Student: How does an antibody grip a surface where exposed aromatic rings sit right beside charged lysines? That is the problem posed by this site on neurotoxin LmNaTx17, from the scorpion Lychas mucronatus.

The target sequence is: KHGYPVQYSGREKGCKIACVINNASCDGECKRRGGRAGYCYFWKLACFCEYLPNNSPTWDYKTGKCRV

The starting Fv is: VH: QVQLLQSGAELVRPGASVTLSCKASGYDFTDMEIHWVKQTPVRGLDWIGAFDPENGLKASNQKVKGRAILTADKSSSTAYMELRSLTSEDSAVYYCTRHDDPESPAVWGTGTTVTVSS VL: DVLMTQTPLSLPVSLGGQASISCRSSQSLSLSNGNIIIEWYLQKPGQSPKLLIYKVSNRASGVPDRFSGSGSGTDFTLKISRVETEDLGVYYCFQMFGTTITFGGGTKLEIK

Computed backbone of the complex, before any changes:
Amino acid sequence: KHGYPVQYSGREKGCKIACVINNASCDGECKRRGGRAGYCYFWKLACFCEYLPNNSPTWDYKTGKCRV
Amino acid sequence: QVQLLQSGAELVRPGASVTLSCKASGYDFTDMEIHWVKQTPVRGLDWIGAFDPENGLKASNQKVKGRAILTADKSSSTAYMELRSLTSEDSAVYYCTRHDDPESPAVWGTGTTVTVSS
Amino acid sequence: DVLMTQTPLSLPVSLGGQASISCRSSQSLSLSNGNIIIEWYLQKPGQSPKLLIYKVSNRASGVPDRFSGSGSGTDFTLKISRVETEDLGVYYCFQMFGTTITFGGGTKLEIK
Repeated sequence: KHGYPVQYSGREKGCKIACVINNASCDGECKRRGGRAGYCYFWKLACFCEYLPNNSPTWDYKTGKCRV
Repeated sequence: QVQLLQSGAELVRPGASVTLSCKASGYDFTDMEIHWVKQTPVRGLDWIGAFDPENGLKASNQKVKGRAILTADKSSSTAYMELRSLTSEDSAVYYCTRHDDPESPAVWGTGTTVTVSS
Repeated sequence: DVLMTQTPLSLPVSLGGQASISCRSSQSLSLSNGNIIIEWYLQKPGQSPKLLIYKVSNRASGVPDRFSGSGSGTDFTLKISRVETEDLGVYYCFQMFGTTITFGGGTKLEIK
């Protein structure tokens, strides 16, 4: 599945991973999570991952648990 | 169904400030980063900045450096952009826009015309 | 900074004809993973911009198949076959990972 990975812990647990320009950082994080690739999606200011495992936690505006 | 309704046209003097609003409906505003885009006939579309009210993330174009103040009111589902120290170069149509994911259609607001005249 | 140069500025076309709009970047837009993030928008007179094409060549929902996008590296093209009156307006390309320049300058499509 494609989607926005979530922070695993800390104050921003459940929030999107913020990104404006650092595509390489997002790509690395997506690959660490079992995805094929990642990049900064400018319009959401966040890392977007392609082809994550189906059980990988992803952000969803309807069910999001970001508490910041 | 999803809409971004923007405030009406503004006629202002140089040196003044203006606050533009962008009211969201048809979805949960708390999950809404809003981008602001300026449009003029000469330069076309220019990105101004963005604010995500869920996590407080802000980004802005260096060209507007400190003159654009982006805020939001979650209780009214409204995003705001205050533009200070206006000049004639700020005369433009200003859009707010919301995006979901790379494959989904974007939603753009109705646009607000700002005219700065002496 | 990534600069986007869009040509032509004005494109007169006959109804039913073809249109081709070019957008060129000052540096390659390929990410290290091979992705290229280029979008095309149409703004009809009196309306807000609407997404036509995402990720170089993918049509957005509801966009007719007479619109097609292509390109790689620094050169990207939007083609419109069988132009209709509803296609008139200003077209913008958009790149998604530059720091200061996010849209091309626009191309006005008009009937000759």

Tutor: It has to cover the rings while leaving the charges access to water or a polar partner. All structures and binding changes here are computed, and none is confirmed by measurement. Binder residues carry HC or LC for heavy or light chain, unlabelled residues are the target's, and numbering is sequential along each chain. The best design so far is our baseline.

Student: What comes of combining HC E33->P, HC E103->T, LC L31->N and LC N35->L?

Tutor: Initially HC E33 forms a salt bridge with K44, HC E103 grazes H2, LC L31 rests against N23 and Y39, and LC N35 hydrogen-bonds to E50. Predicted binding is about the same, so the baseline stays. The proline meets K44 and L45 and the new leucine meets Y39, while the other two make no lasting contact. Gains and losses may cancel.

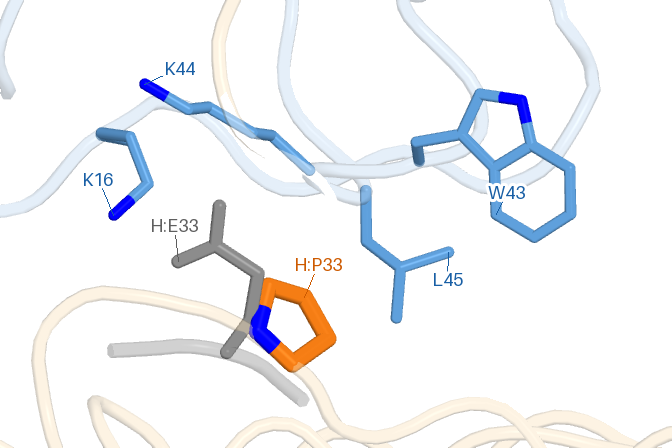
HC E33->P near K16, W43, K44 and L45, with the old side chain gray, the new one orange and target residues blue. Here and below, any dashes link polar atoms that lie close in one sampled model; the text goes by what most predictions agree on, which may be fewer bonds.

Student: What about HC T30->H with HC E33->V?

Tutor: HC T30 has no stable partner, and HC E33 pairs with K44. This variant is predicted to strengthen binding and becomes the baseline. The valine lies against K44 and L45, the histidine brushes W59 and Y61, and HC D31 takes over the K44 salt bridge. Adding nonpolar contact while keeping the lysine paired plausibly helps, though neither substitution can be credited alone.

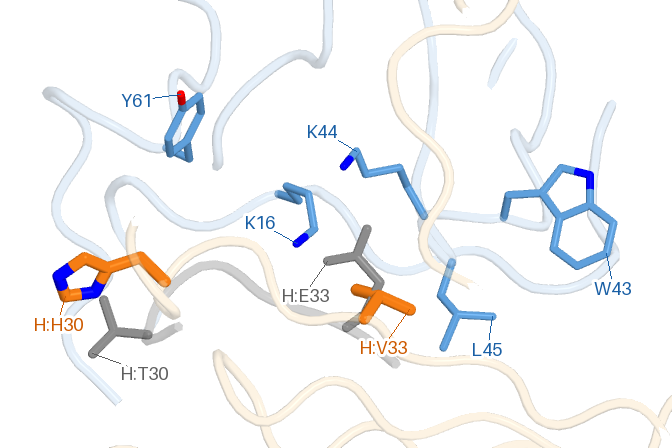
HC E33->V and HC T30->H, with K16, W43, K44, L45 and Y61.

Student: And HC H30->T, HC E54->G, LC S30->V and LC I37->H?

Tutor: HC E54 pairs with K16, hydrogen-bonds to W59 and touches C66. HC H30 skims W59 and Y61, LC I37 meets Y39, and LC S30 is unengaged. The set is predicted to weaken binding and is dropped. Only LC H37 holds a contact, with Y39, and HC D52 also loses its bridge to K16. Stripping that lysine of acidic partners is a likely cause.

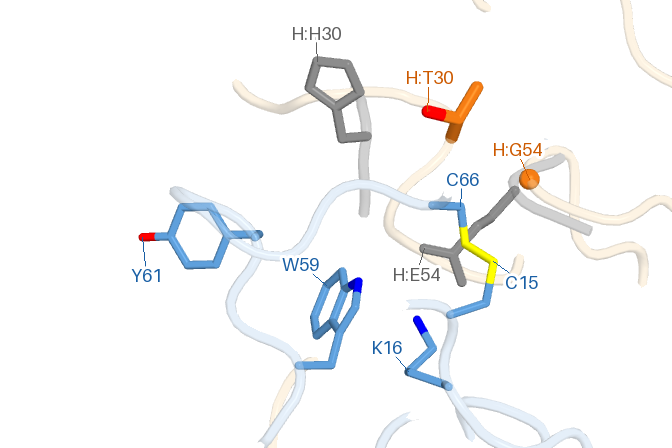
HC E54->G and HC H30->T, with K16, W59, Y61 and C66.

Student: What does HC V33->Y do?

Tutor: It replaces the valine lying on K44 and L45. The substitution is predicted to weaken binding greatly, so valine stays. Tyrosine reaches K16 and K44 but loses L45. Since glutamate, proline and valine are all accommodated, the ring is probably too bulky for this spot in CDR-H1.

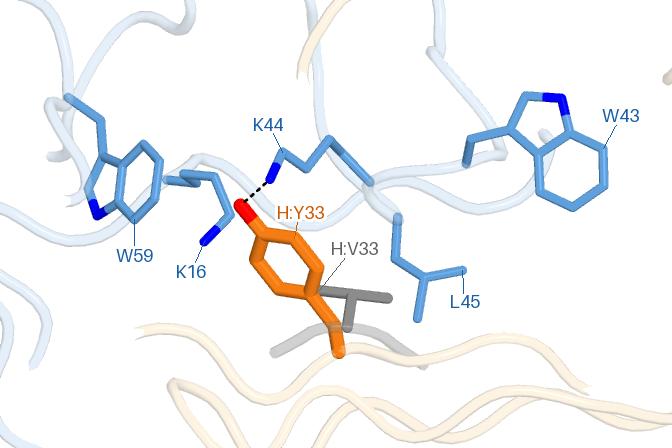
HC V33->Y among K16, W43, K44, L45 and W59.

Student: And next door, HC M32->Y?

Tutor: The methionine has no regular contact with the target. Modelled binding hardly changes, and the baseline stands. Tyrosine leans on K44, but the bridge from HC D31 to that lysine disappears, perhaps an even trade.

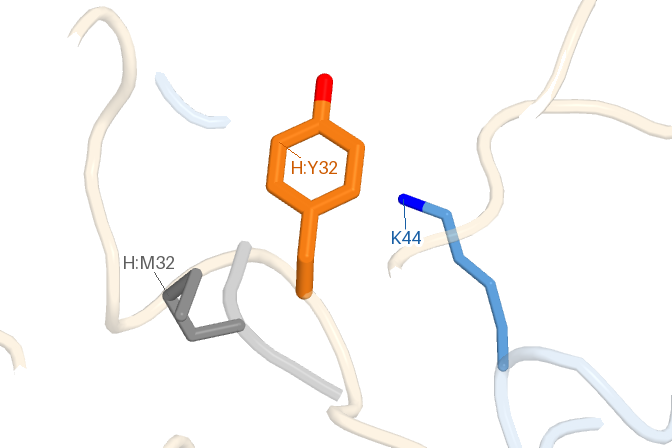
HC M32->Y beside K44.

Student: In CDR-H3, how does HC D101->E fare?

Tutor: The aspartate touches Y4 and hydrogen-bonds to it. Lengthening it is predicted to leave binding much as it is, so it is not adopted. The glutamate makes a backbone hydrogen bond with Y41, while HC D100 switches its own from Y41 to Y4. The loop seems simply to exchange partners.

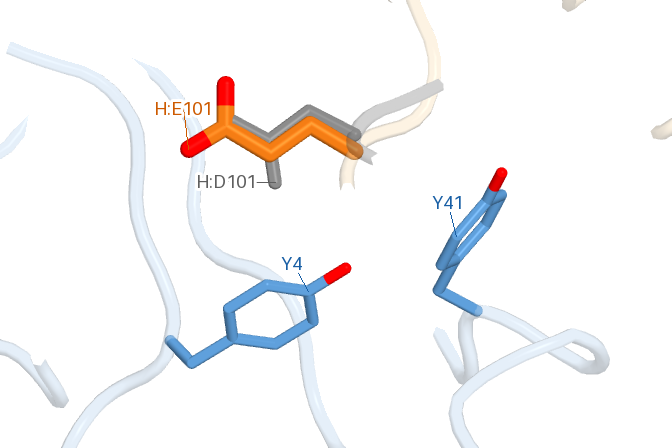
HC D101->E with Y4 and Y41.

Student: What about HC L57->V with HC P102->E?

Tutor: HC L57 covers A18, V20 and L45, and HC P102 sits against Y41 and F48. Together the substitutions are predicted to weaken binding, and both are discarded. Valine reaches only L45, while glutamate keeps Y41 and hydrogen-bonds to Y39 but leaves F48. Reduced hydrophobic coverage at either position could be responsible.

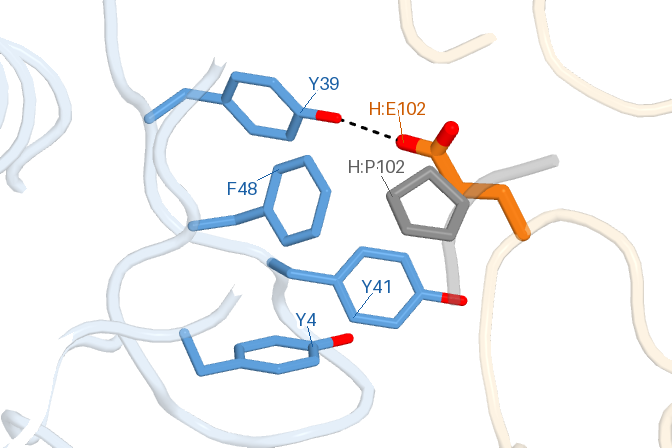
HC P102->E with Y4, Y39, Y41 and F48.

Student: And HC P102->W by itself?

Tutor: Again the proline starts on Y41 and F48. The prediction shows little change in binding, so proline remains. Tryptophan lies against Y39 and Y41, suggesting that one aromatic contact can stand in for another.

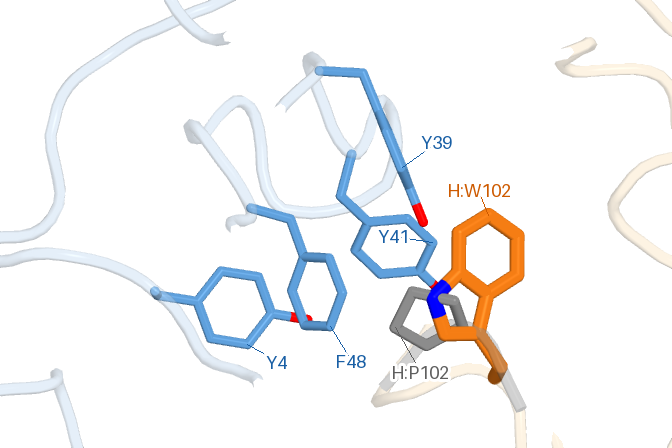
HC P102->W with Y4, Y39, Y41 and F48.

Student: What happens with LC N33->S and LC M96->N?

Tutor: LC N33 hydrogen-bonds to D27 and the G38 backbone and touches A37, while LC M96 meets F42. Binding is predicted to hold level, and neither is kept. Serine only grazes D27 and K31, while the new asparagine still meets F42. The lost hydrogen bonds may be worth little if water replaces them.

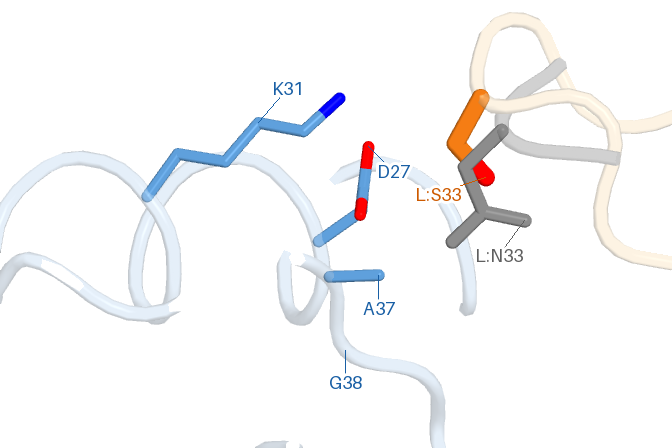
LC N33->S with D27, K31, A37 and G38.

Student: How about HC D100->S with LC E39->D?

Tutor: HC D100 has a backbone hydrogen bond with Y41, and LC E39 hydrogen-bonds to W43. Computed binding is similar, leaving the baseline in place. Serine preserves the backbone bond. The shorter aspartate scarcely reaches W43, but LC Y41 gains a hydrogen bond to it, which may compensate.

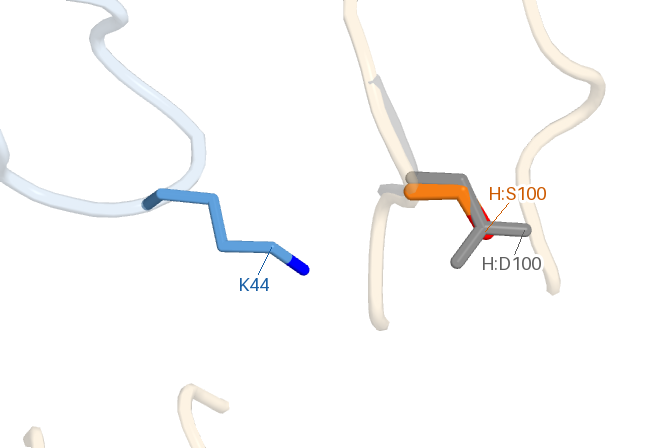
HC D100->S beside K44.

Student: And HC D101->L?

Tutor: This removes the aspartate's hydrogen bond to Y4. No real shift in binding is predicted, and the variant is set aside. Leucine still rests on Y4, so the charge seems dispensable in this baseline.

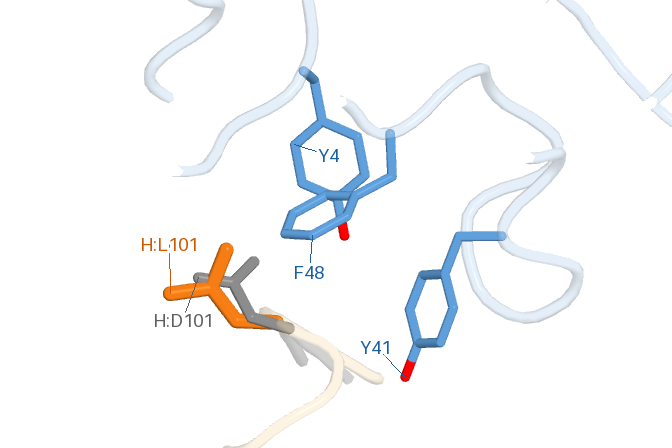
HC D101->L with Y4, Y41 and F48.

Student: What does HC F29->Y do?

Tutor: The phenylalanine has no persistent target contact. Adding the hydroxyl is predicted to strengthen binding, making this the new baseline. Tyrosine settles against Y61 and K62, and HC D31 gains a bridge to K16, although hydrogen bonds elsewhere are lost or exchanged. The benefit may come from direct contact or from repositioning CDR-H1.

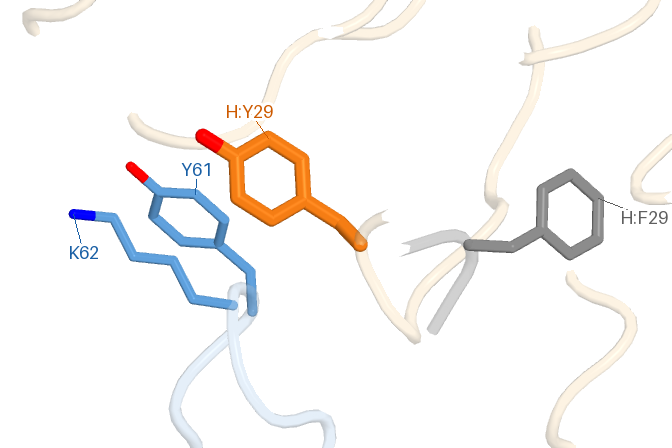
HC F29->Y with Y61 and K62.

Student: What about HC K58->I, HC D101->E, HC P105->E and LC N35->H?

Tutor: HC K58 and HC P105 are unengaged. HC D101 now has a backbone hydrogen bond with Y41 and a hydrogen bond to Y61, and LC N35 skims A37, Y39 and E50. The combination is predicted to strengthen binding, and all four enter the baseline. The histidine lies on Y39 and hydrogen-bonds to E50, while the others gain no contacts. A ring with polar nitrogens suits that aromatic and acidic pair, making it a plausible but unisolated contributor.

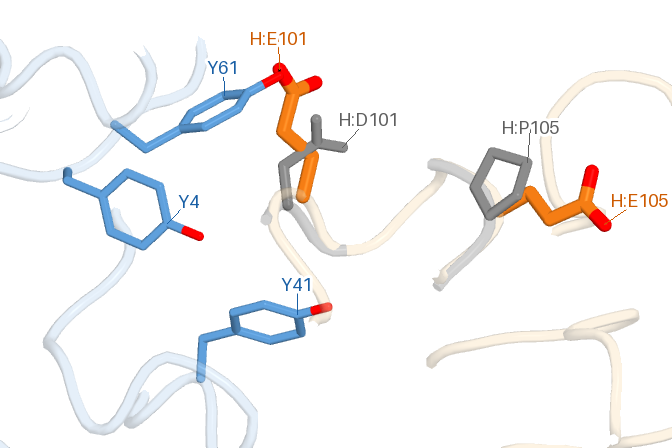
HC D101->E and HC P105->E, with Y4, Y41 and Y61.

Student: And HC D28->N, HC P102->L, LC L31->I and LC G98->T?

Tutor: HC P102 sits on Y41 and F48, and LC L31 on N23. HC D28 brushes K62, as LC G98 does I21. This variant is predicted to weaken binding and is rejected. Asparagine gains contact with Y61 and K62, isoleucine adds Y39, and threonine stays marginal, but leucine leaves both rings for H2. That loss, along with the broken bridge from HC D31 to K16, may outweigh the gains.

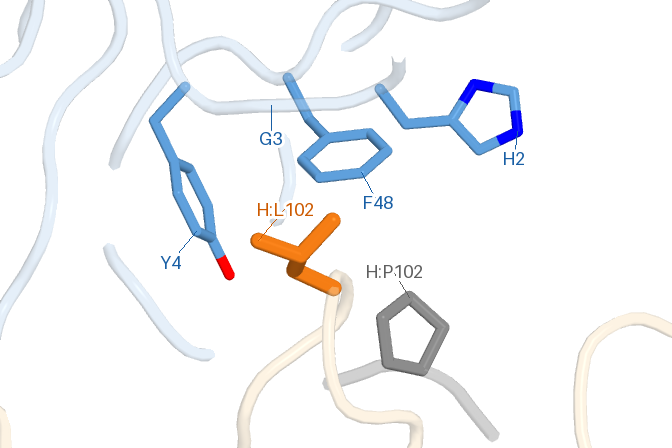
HC P102->L with H2, G3, Y4 and F48, the old binder overlaid on the new pose.

Student: What does HC H99->F do?

Tutor: The histidine contacts Y41 and W43 and has a backbone hydrogen bond with K44. Phenylalanine is predicted to weaken binding sharply, so histidine stays. The new ring keeps all those contacts, so they do not explain the drop. Others shift, including loss of the bridge from HC D31 to K16, and histidine's smaller size or polarity may matter.

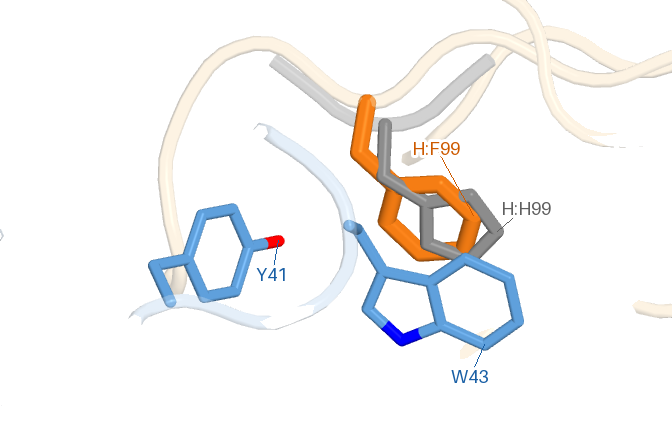
HC H99->F with Y41 and W43.

Student: Which design comes out best overall?

Tutor: The one carrying HC F29->Y, HC T30->H, HC E33->V, HC K58->I, HC D101->E, HC P105->E and LC N35->H. Together these are predicted to strengthen binding greatly over the start, with a confidently modelled interface.

Its sequence is: VH: QVQLLQSGAELVRPGASVTLSCKASGYDYHDMVIHWVKQTPVRGLDWIGAFDPENGLIASNQKVKGRAILTADKSSSTAYMELRSLTSEDSAVYYCTRHDEPESEAVWGTGTTVTVSS VL: DVLMTQTPLSLPVSLGGQASISCRSSQSLSLSNGHIIIEWYLQKPGQSPKLLIYKVSNRASGVPDRFSGSGSGTDFTLKISRVETEDLGVYYCFQMFGTTITFGGGTKLEIK

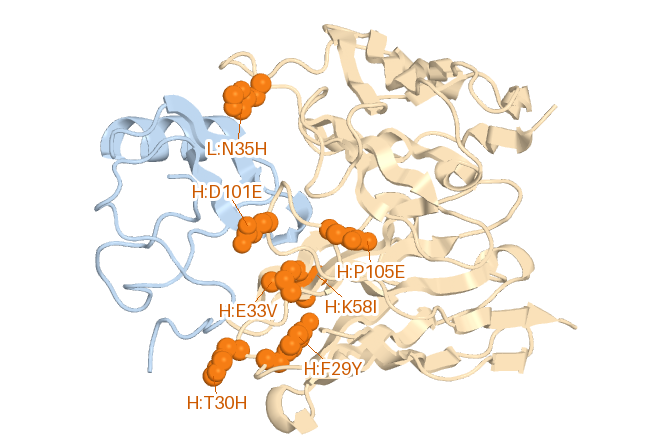
The final complex, with the target pale blue, the binder pale orange and side chains differing from the start as orange spheres.

Student: So what does this target want from a binder?

Tutor: The predictions favor enclosing F42 and W43 with rings, namely HC H35, HC W47, HC H99 and LC F94, plus a hydrogen-bonding partner for W43. They favor acids at HC 31, HC 52 and HC 100 facing K16 and K44, a compact nonpolar side chain at HC 33, and leucine at HC 57 over V20 and L45. Proline or tryptophan at HC 102 covers Y41, and histidine at LC 35 suits Y39 and E50. Tyrosine is favored at HC 29, although its direct contacts do not persist in the final model.

The clearest things to avoid are tyrosine at HC 33 and phenylalanine at HC 99. More tentatively, since those variants combine substitutions, the predictions disfavor removing the acid at HC 54, shortening HC L57, or placing glutamate or leucine at HC 102.